# Design review: a nanobody against the PQQ synthesis protein PqqD

The target is coenzyme PQQ synthesis protein D (PqqD) from Streptosporangiaceae, a small protein that takes part in making the cofactor PQQ. The binder is a nanobody of 122 residues, numbered here straight along the chain. Every structure and every outcome below is a model's prediction, and none has been checked at the bench.

Target sequence: MSYVRHPQVLWDDVDGQLVLCHTETAQYYELNPMGEKLWRACDGIDLEAMTRLLAETHPEVDLASLAGDVRSYVATLLEENLLCLREG

Starting binder sequence: QVQLQESGGGLVQAGGSLRLSCAKSGRDLSIFAIGWFRQAPGKEREFVAAIRWYSGSTNYADSVKGRFTILRDKGMNTAYLQMNSLEPEDTAVYYCAASLDLPPRGGDYDFWGQGTQVTVSS

This is the structural model for those sequences.
Amino acid sequence: MSYVRHPQVLWDDVDGQLVLCHTETAQYYELNPMGEKLWRACDGIDLEAMTRLLAETHPEVDLASLAGDVRSYVATLLEENLLCLREG
Amino acid sequence: QVQLQESGGGLVQAGGSLRLSCAKSGRDLSIFAIGWFRQAPGKEREFVAAIRWYSGSTNYADSVKGRFTILRDKGMNTAYLQMNSLEPEDTAVYYCAASLDLPPRGGDYDFWGQGTQVTVSS
């Protein structure tokens, strides 16, 4: 399973921070630093690749713990309809 | 900007229990973790417990393991510290704090509450 940004979500950098707007719900979001990095990479990436991306800049974090954090955050993004699943 | 408000402190006898609450503002995607810290008179502030907001993964200071439980309710935007088997040495001002990034256990938290007093009588 791979993940892509929802086509109805707009985003822009505002003073160095990523702000999202879901045009269907009119909801605004500020992502944490992990979320910003993942969001920018979500162009057909899977959870394993997301975890490796974050591990490169967080070598002190246990890999299994990081994978759990990524899975849970991505699940929240899906729940908010900010990401879409794509078959391989 | 995240704002935090603690509640639930008070006076309790040794062996008793208290539950602290930390209500947070803002949408759920902006923080990574909530931590509890405490500061006793004449001592430095020390780490108590932390919970990763999305995964629910927890860690605890050795001095509270088995007695304290950190919990969160994402729907209520609230974290809790359940404190059981309280001892006079647990007397302190308890603070909740939020981190925007992958936090060190007792390191840099970005936002802090005002604190709530817990007093355990012998």
């Amino acid at each position: 399973m791979s993940y892509v940004r929802h086509p109805q979500v707009l985003w822009d950098d505002v003073d160095g921070q990523l702000v999202l707007c879901h045009t269907e719900t009119a909801q605004y979001y500020e992502l944490n630093p992990m979320g910003e990095k993942l969001w920018r990479a979500c162009d057909g990436i899977d959870l394993e690749a997301m975890t490796r991306l974050l591990a490169e800049t967080h070598p002190e974090v246990d890999l299994a713990s990081l994978a759990g954090d990524v899975r849970s955050y991505v699940a929240t993004l899906l729940e908010e309809n900010l990401l879409c699943l794509r078959e391989g | 900007q995240v704002q935090l408000q603690e509640s639930g402190g008070g006076l309790v006898q040794a062996g008793g229990s208290l539950r602290l609450s930390c209500a947070k503002s803002g949408r759920d995607l902006s923080i990574f973790a909530i931590g509890w810290f405490r500061q006793a008179p004449g001592k430095e502030r020390e780490f108590v417990a932390a919970i990763r907001w999305y995964s629910g993964s927890t860690n605890y200071a050795d001095s509270v393991k088995g007695r304290f439980t950190i919990l969160r309710d994402k729907g209520m935007n609230t974290a809790y510290l359940q404190m059981n088997s309280l001892e006079p040495e647990d007397t302190a001002v308890y603070y909740c704090a939020a981190s925007l990034d992958l936090p060190p256990r007792g390191g840099d938290y970005d936002f802090w509450g005002q604190g709530t007093q817990v007093t355990v009588s012998s």

The site on the target combines a strand (Y29, E30, L31) with helix faces that carry M34, L66, D69, Y73, T76 and L77. It is a greasy surface edged with acid. In the starting design, the binder's first loop supplies R27, L29, I31 and F32, its second loop R52 and Y54, and its third loop D101 and L102. This design is the first reference.

## 1. L to V at 29, F to Y at 32, R to N at 52

So here's the deal with this triple mutant: it is predicted to bind the target worse, and the reference stays. L29 sits among the target's Y29, L31, Y73, T76 and L77; V29 loses Y29 and T76. Y32 keeps F32's contacts with M34 and D69 and adds a hydrogen bond to D69. N52 also hydrogen-bonds D69, but R52's salt bridge there is gone, as is its hydrogen bond to S65. The shorter valine may simply fill the greasy pocket less well.

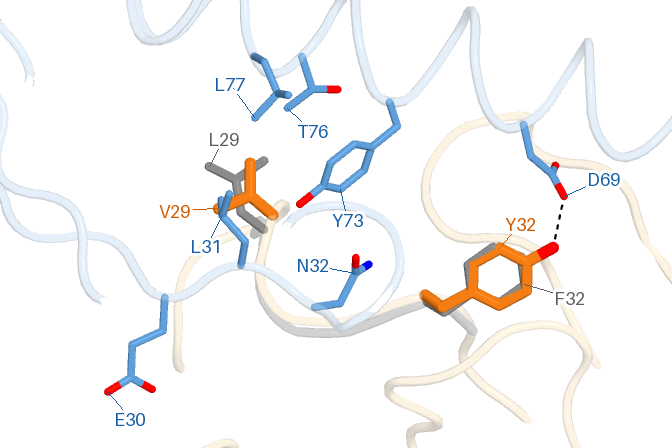
L29V and F32Y in close-up, old side chains gray, new ones orange and target residues blue, including L31, D69, Y73 and T76. Dashes in these pictures mark polar contacts in a single prediction; the discussion ignores those that don't recur across predictions.

## 2. L to I at 29, F to D at 32, L to P at 102

If these three changes were made, predicted binding would probably be badly compromised; the reference is unchanged. The model finds no placement it trusts, so the new contacts cannot be read. In the reference, F32 lies against the target's M34 and D69, and L102 against H58 and L66. D32 would bring a negative charge towards D69, a likely source of repulsion.

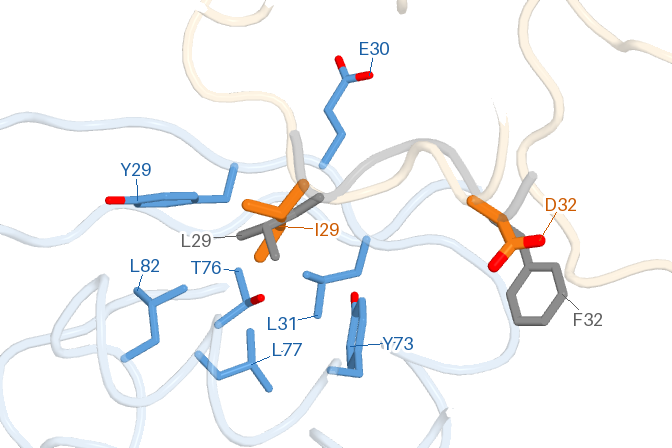
L29I and F32D in close-up, with target residues Y29, L31, Y73, T76 and L77.

## 3. R to L at 27, R to D at 52, L to Q at 100

Computed for this mutant: far weaker binding to the target, so it is set aside. Again the predicted pose is too uncertain to interpret. R27 had a salt bridge with the target's E80 and a hydrogen bond to Q27, while L100 only grazed N32 and P33. At 52, an arginine paired with D69 becomes an acid, and like charges there probably hurt.

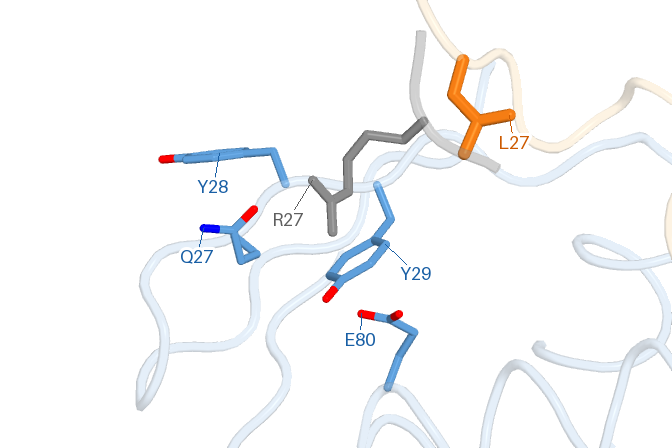
R27L laid onto the earlier design's pose, with target residues Q27, Y28, Y29 and E80.

## 4. S to G at 30, R to S at 52, Y to F at 54

With these changes, the predicted affinity of the binder for the target falls sharply, and the reference holds. No reliable interface emerges. S30 was only a marginal neighbor of the target's E30 and N32, and Y54 lay against S72, Y73 and T76. S52 cannot replace the positive charge that R52 offers D69, which is one plausible cause, though the three changes are not separated.

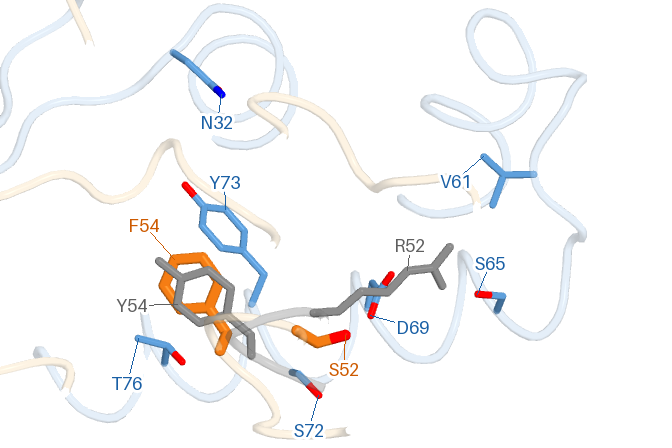
Y54F and R52S in close-up, with target residues S65, D69, S72, Y73 and T76.

## 5. R to K at 27, R to F at 52, Y to F at 54

The likely effect of this trio is that predicted binding gets much weaker; the reference does not move. The binder's position is once more unresolved. K27 keeps a positive charge and F54 keeps an aromatic ring, but F52 has no charge to pair with the target's D69. That loss may matter most, although this mutant cannot prove it.

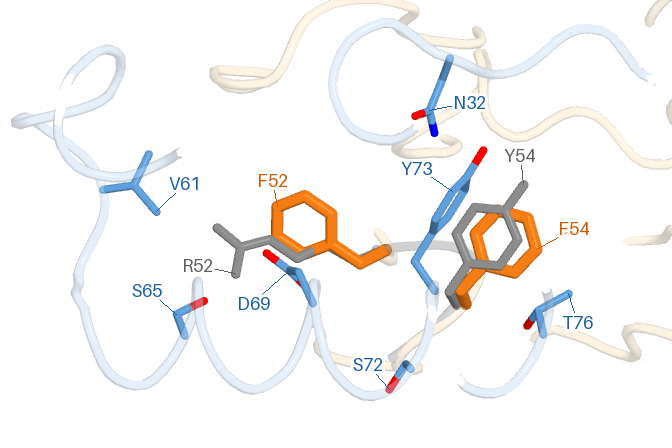
Y54F and R52F laid onto the earlier design's pose, with target residues S65, D69, S72, Y73 and T76.

## 6. D to T at 28, L to M at 29, R to P at 105

The predicted affinity conferred by these changes exceeds that of the reference, and this mutant becomes the new reference. T28 lies against the target's Y29 and pairs backbone to backbone with E30, where D28 had only grazed T76. M29 keeps its contacts with L31, Y73, T76 and L77, and its backbone bonds to N32 and Y73. R27 switches its salt bridge from E80 to E30. Position 105 touches nothing before or after. Methionine's long, flexible chain may suit the pocket, but the gain belongs to the set.

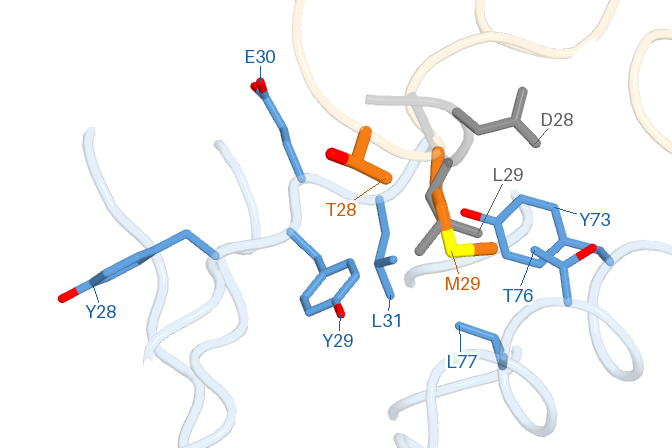
L29M and D28T in close-up, with target residues Y29, E30, L31, Y73, T76 and L77.

## 7. R to K at 27, I to Q at 31, S to D at 55

So here's the deal with this mutant: it is predicted to bind the target much worse, and the reference stays. K27 moves to the target's Y28 and Y29 and gives up the salt bridge with E30. Q31 loses the backbone hydrogen bond that I31 made to N32. S55 had hydrogen-bonded D69; D55 instead sets a second negative charge beside it, and repulsion is a reasonable suspect.

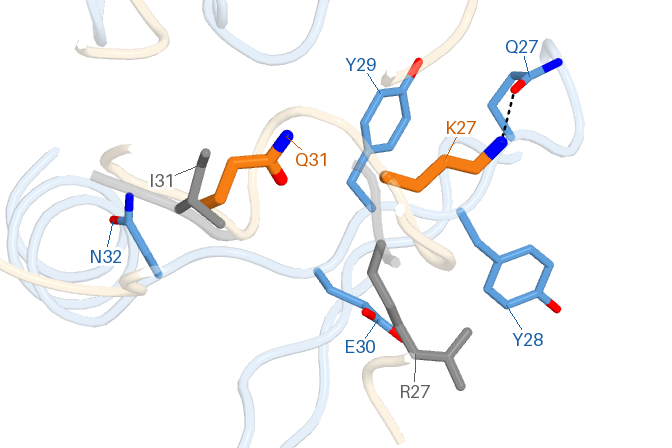
R27K and I31Q in close-up, with target residues Y28, Y29, E30 and N32.

## 8. S to F at 55, L to W at 100, D to H at 101

If these changes were made, predicted binding would probably be severely compromised, so the reference is kept. The model offers no dependable pose. D101 had rested against the target's P33, and L100 had little contact to lose. F55 is bulky and cannot make the side-chain hydrogen bond that S55 gives D69, which may contribute.

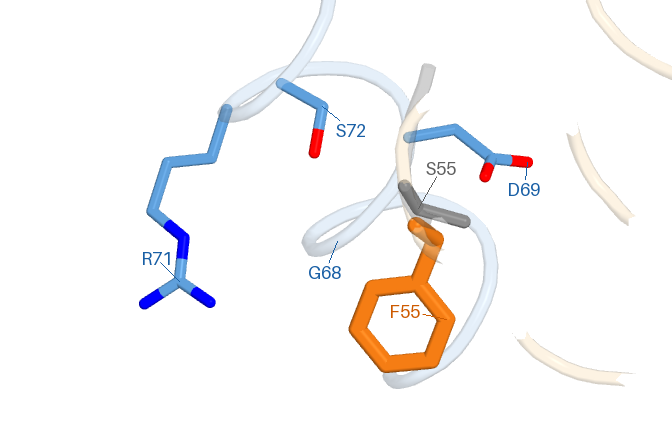
S55F in close-up, with target residues G68, D69, R71 and S72.

## 9. R to K at 27, F to V at 32, L to I at 102

Computed for this mutant: far weaker binding to the target, with no change of reference. Its docking is not predicted with any confidence. The changes at 32 and 102 both stay greasy, so greasiness alone does not seem to be enough. V32 is smaller than F32 and has no ring to lay against the target's M34 and D69, a possible reason for the loss.

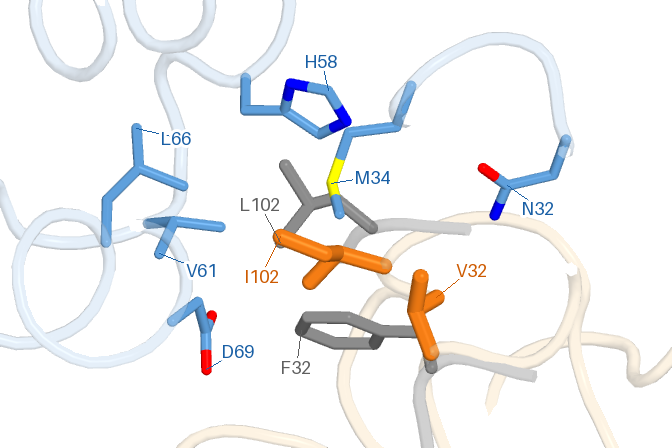
L102I and F32V in close-up, with target residues M34, H58, L66 and D69.

## 10. R to K at 52, Y to K at 54, L to F at 102

With these changes, predicted affinity for the target drops steeply, and the reference remains. The new interface cannot be resolved. K52 keeps the charge that faces the target's D69, so charge loss at 52 is not the explanation here. K54 swaps an aromatic ring for a charged chain beside S72, Y73 and T76, which may suit that patch poorly.

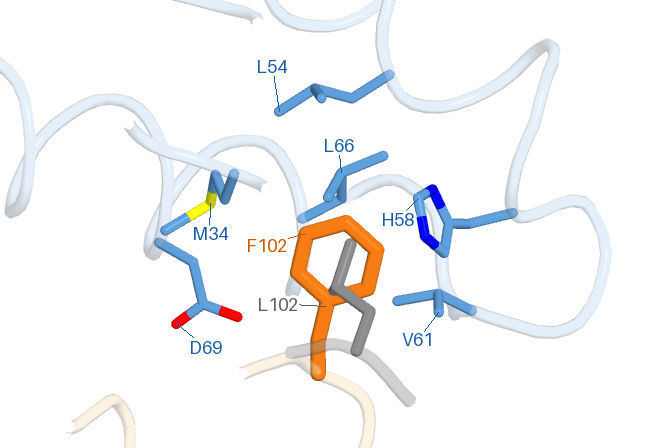
L102F in close-up, with target residues M34, H58, V61, L66 and D69.

## 11. R to K at 27, S to Q at 55, L to S at 102

The likely effect of this mutant is that predicted binding gets much weaker; it is not carried forward. K27 loses the salt bridge with the target's E30. Q55 reaches G68 but gives up the hydrogen bond to D69. S102 touches nothing, where L102 had covered H58 and L66. Losing that greasy contact to a small polar residue probably costs binding.

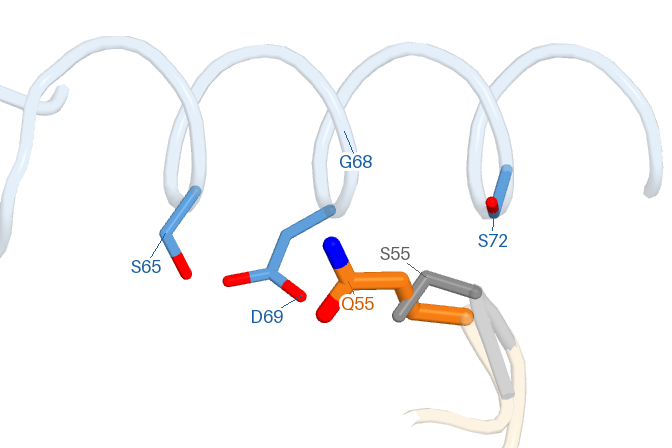
S55Q in close-up, with target residues S65, G68, D69 and S72.

## 12. M to L at 29, Y to F at 54, P to T at 103

The predicted affinity conferred by this mutant trails that of the reference, which stays in place. L29 regains the target's Y29 but loses T76. F54 keeps all of Y54's neighbors: S72, Y73 and T76. T103 drops P103's contact with E60, and nearby R27 and T28 lose their links to E30. The contacts do not show which change is responsible.

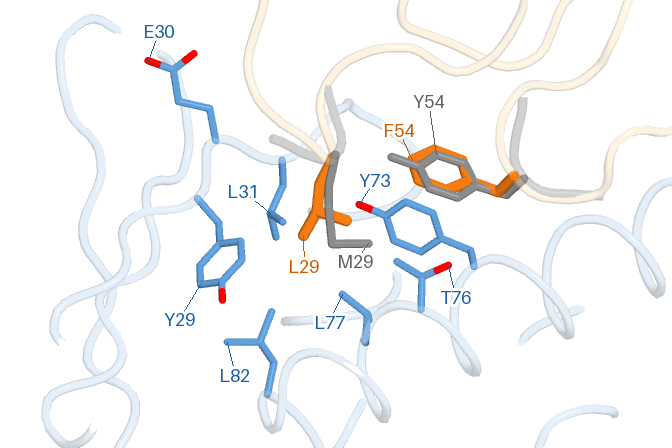
M29L and Y54F in close-up, with target residues Y29, L31, Y73, T76 and L77.

## 13. T to D at 28, Y to F at 54, L to S at 100

So here's the deal with this mutant: it is predicted to bind the target better, and it becomes the new reference. F54 again keeps S72, Y73 and T76, and S100 grazes N32 and P33 just as L100 did. D28 lies against the target's E30 despite the like charge, and the binder's S30 now touches E30 too. R27 loses its salt bridge with E30, and P103 leaves E60. On contacts alone, the gain is unexplained.

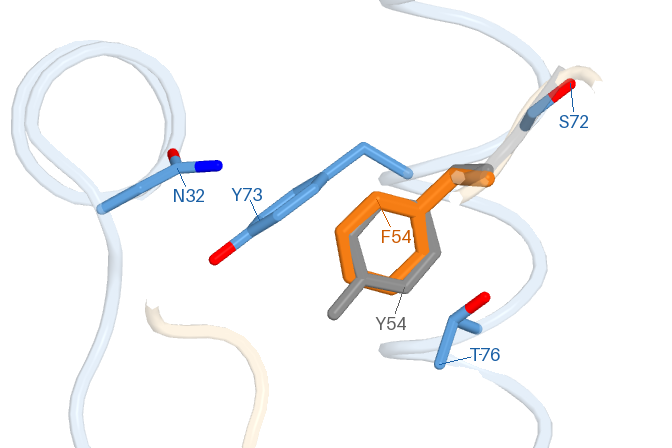
Y54F in close-up, with target residues N32, S72, Y73 and T76.

## 14. S to R at 55, S to Y at 100, D to N at 101

If these changes were made, predicted binding would probably be badly compromised; the reference stands. The model cannot settle how this mutant docks. R55 carries a charge opposite to that of the target's D69, yet that brings no visible benefit. Arginine is much larger than serine, and its bulk may be the difficulty.

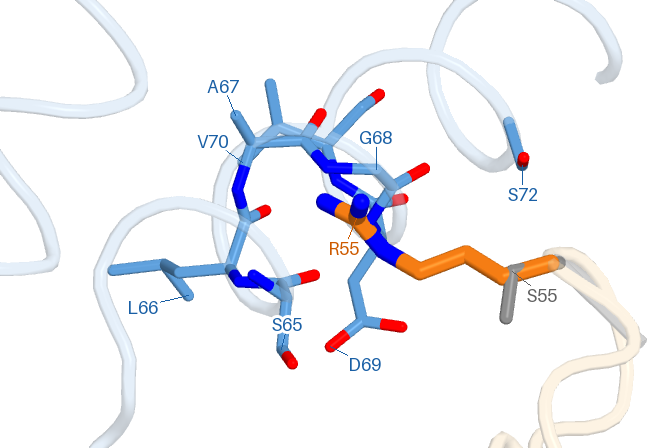
S55R laid onto the earlier design's pose, with target residues S65, G68, D69 and S72.

## 15. D to G at 28, R to E at 52, F to M at 54

Computed for this mutant: far weaker binding to the target, so the reference is retained. G28 has no steady contact. M54 still meets the target's S72 and Y73 but loses T76. E52 replaces the salt bridge to D69 with two acids side by side, and that reversal is a likely contributor.

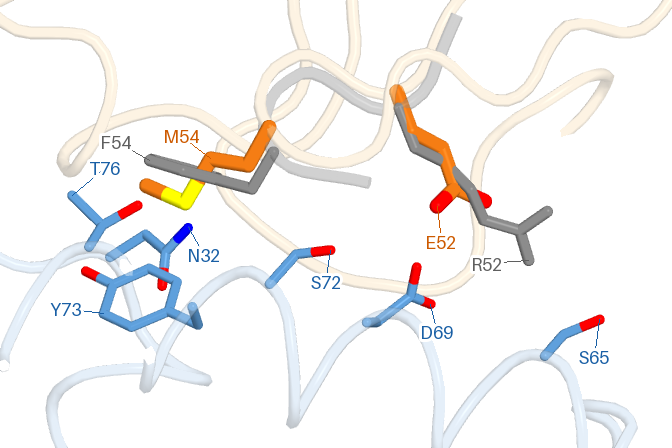
F54M and R52E in close-up, with target residues S65, D69, S72, Y73 and T76.

## 16. D to P at 28, F to I at 32, L to Y at 102

With these changes, predicted affinity for the target falls heavily, and the reference is untouched. Y102 gains contacts, reaching the target's M34, H58, V61 and L66 and hydrogen-bonding D69. Elsewhere, P28 only grazes Y29 and E30, S30 loses its backbone pairing with E30, and I32 loses D69 and most of its hold on M34. Losing the ring at 32 may outweigh what Y102 adds.

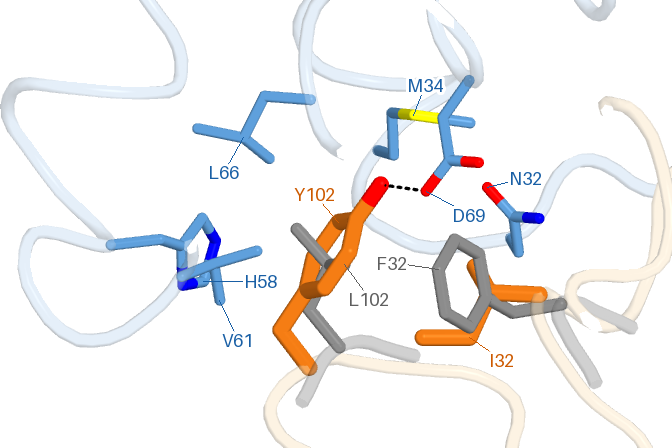
L102Y and F32I in close-up, with target residues M34, H58, V61, L66 and D69.

## 17. I to Y at 31, F to N at 54, D to N at 101

The likely effect of this mutant is that predicted binding gets much weaker, and the reference is kept. No trustworthy pose is available. I31 had given a backbone hydrogen bond to the target's N32, and D101 had touched P33. N54 is small and polar where F54 had laid a ring against S72, Y73 and T76, a plausible weakness.

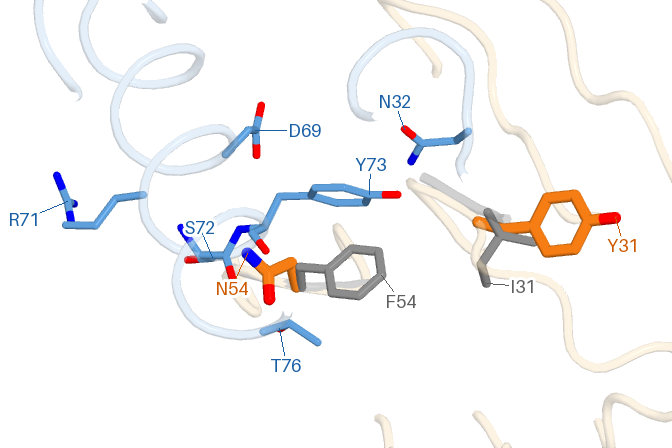
F54N and I31Y laid onto the earlier design's pose, with target residues N32, S72, Y73 and T76.

## The best design

The overall best is the mutant from section 13, predicted to bind far better than the starting design. It differs from the start by M29, F54, S100 and P105.

Final binder sequence: QVQLQESGGGLVQAGGSLRLSCAKSGRDMSIFAIGWFRQAPGKEREFVAAIRWFSGSTNYADSVKGRFTILRDKGMNTAYLQMNSLEPEDTAVYYCAASSDLPPPGGDYDFWGQGTQVTVSS

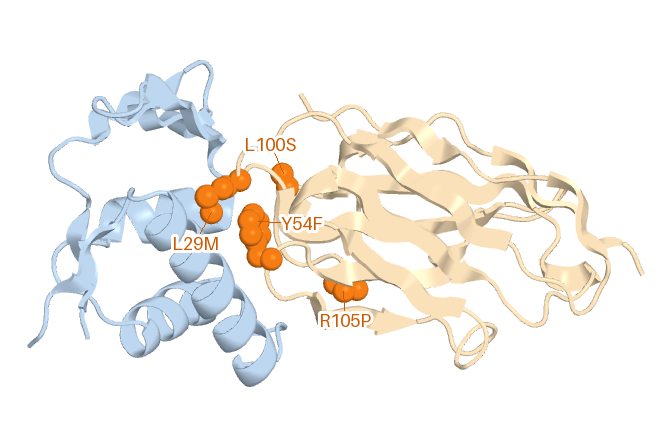
The whole final complex, target pale blue and binder pale orange, with side chains that differ from the start shown as orange spheres.

## What this target wants from a binder

The predictions favor a greasy first loop. Position 29 wants a long, flexible side chain among L31, Y73, T76 and L77; methionine is in the best design, while valine, isoleucine and a return to leucine all came in weaker sets. Position 32 favors an aromatic ring against M34 and D69. Aspartate, valine and isoleucine appeared only in far weaker sets, tyrosine in a milder loss.

Around D69, the predictions favor arginine at 52 and serine at 55. Avoid acids at both. Lysine at 52 and arginine at 55 also sat in failing sets, so positive charge alone is not a safe substitute.

Position 54 favors an aromatic ring over S72, Y73 and T76. Phenylalanine is in the best design but also in weaker sets, so its advantage over tyrosine is unproven. Leucine at 102, against H58 and L66, is best left alone: proline, isoleucine, phenylalanine, serine and tyrosine all accompanied large losses. The same caution covers R27, I31 and D101, though none was tested by itself.

Position 28 is more tolerant, with threonine and aspartate both present in improved designs, and 100 accepts leucine or serine. Because changes always came in threes, these are leanings rather than rules, and single changes would be the clearest next test.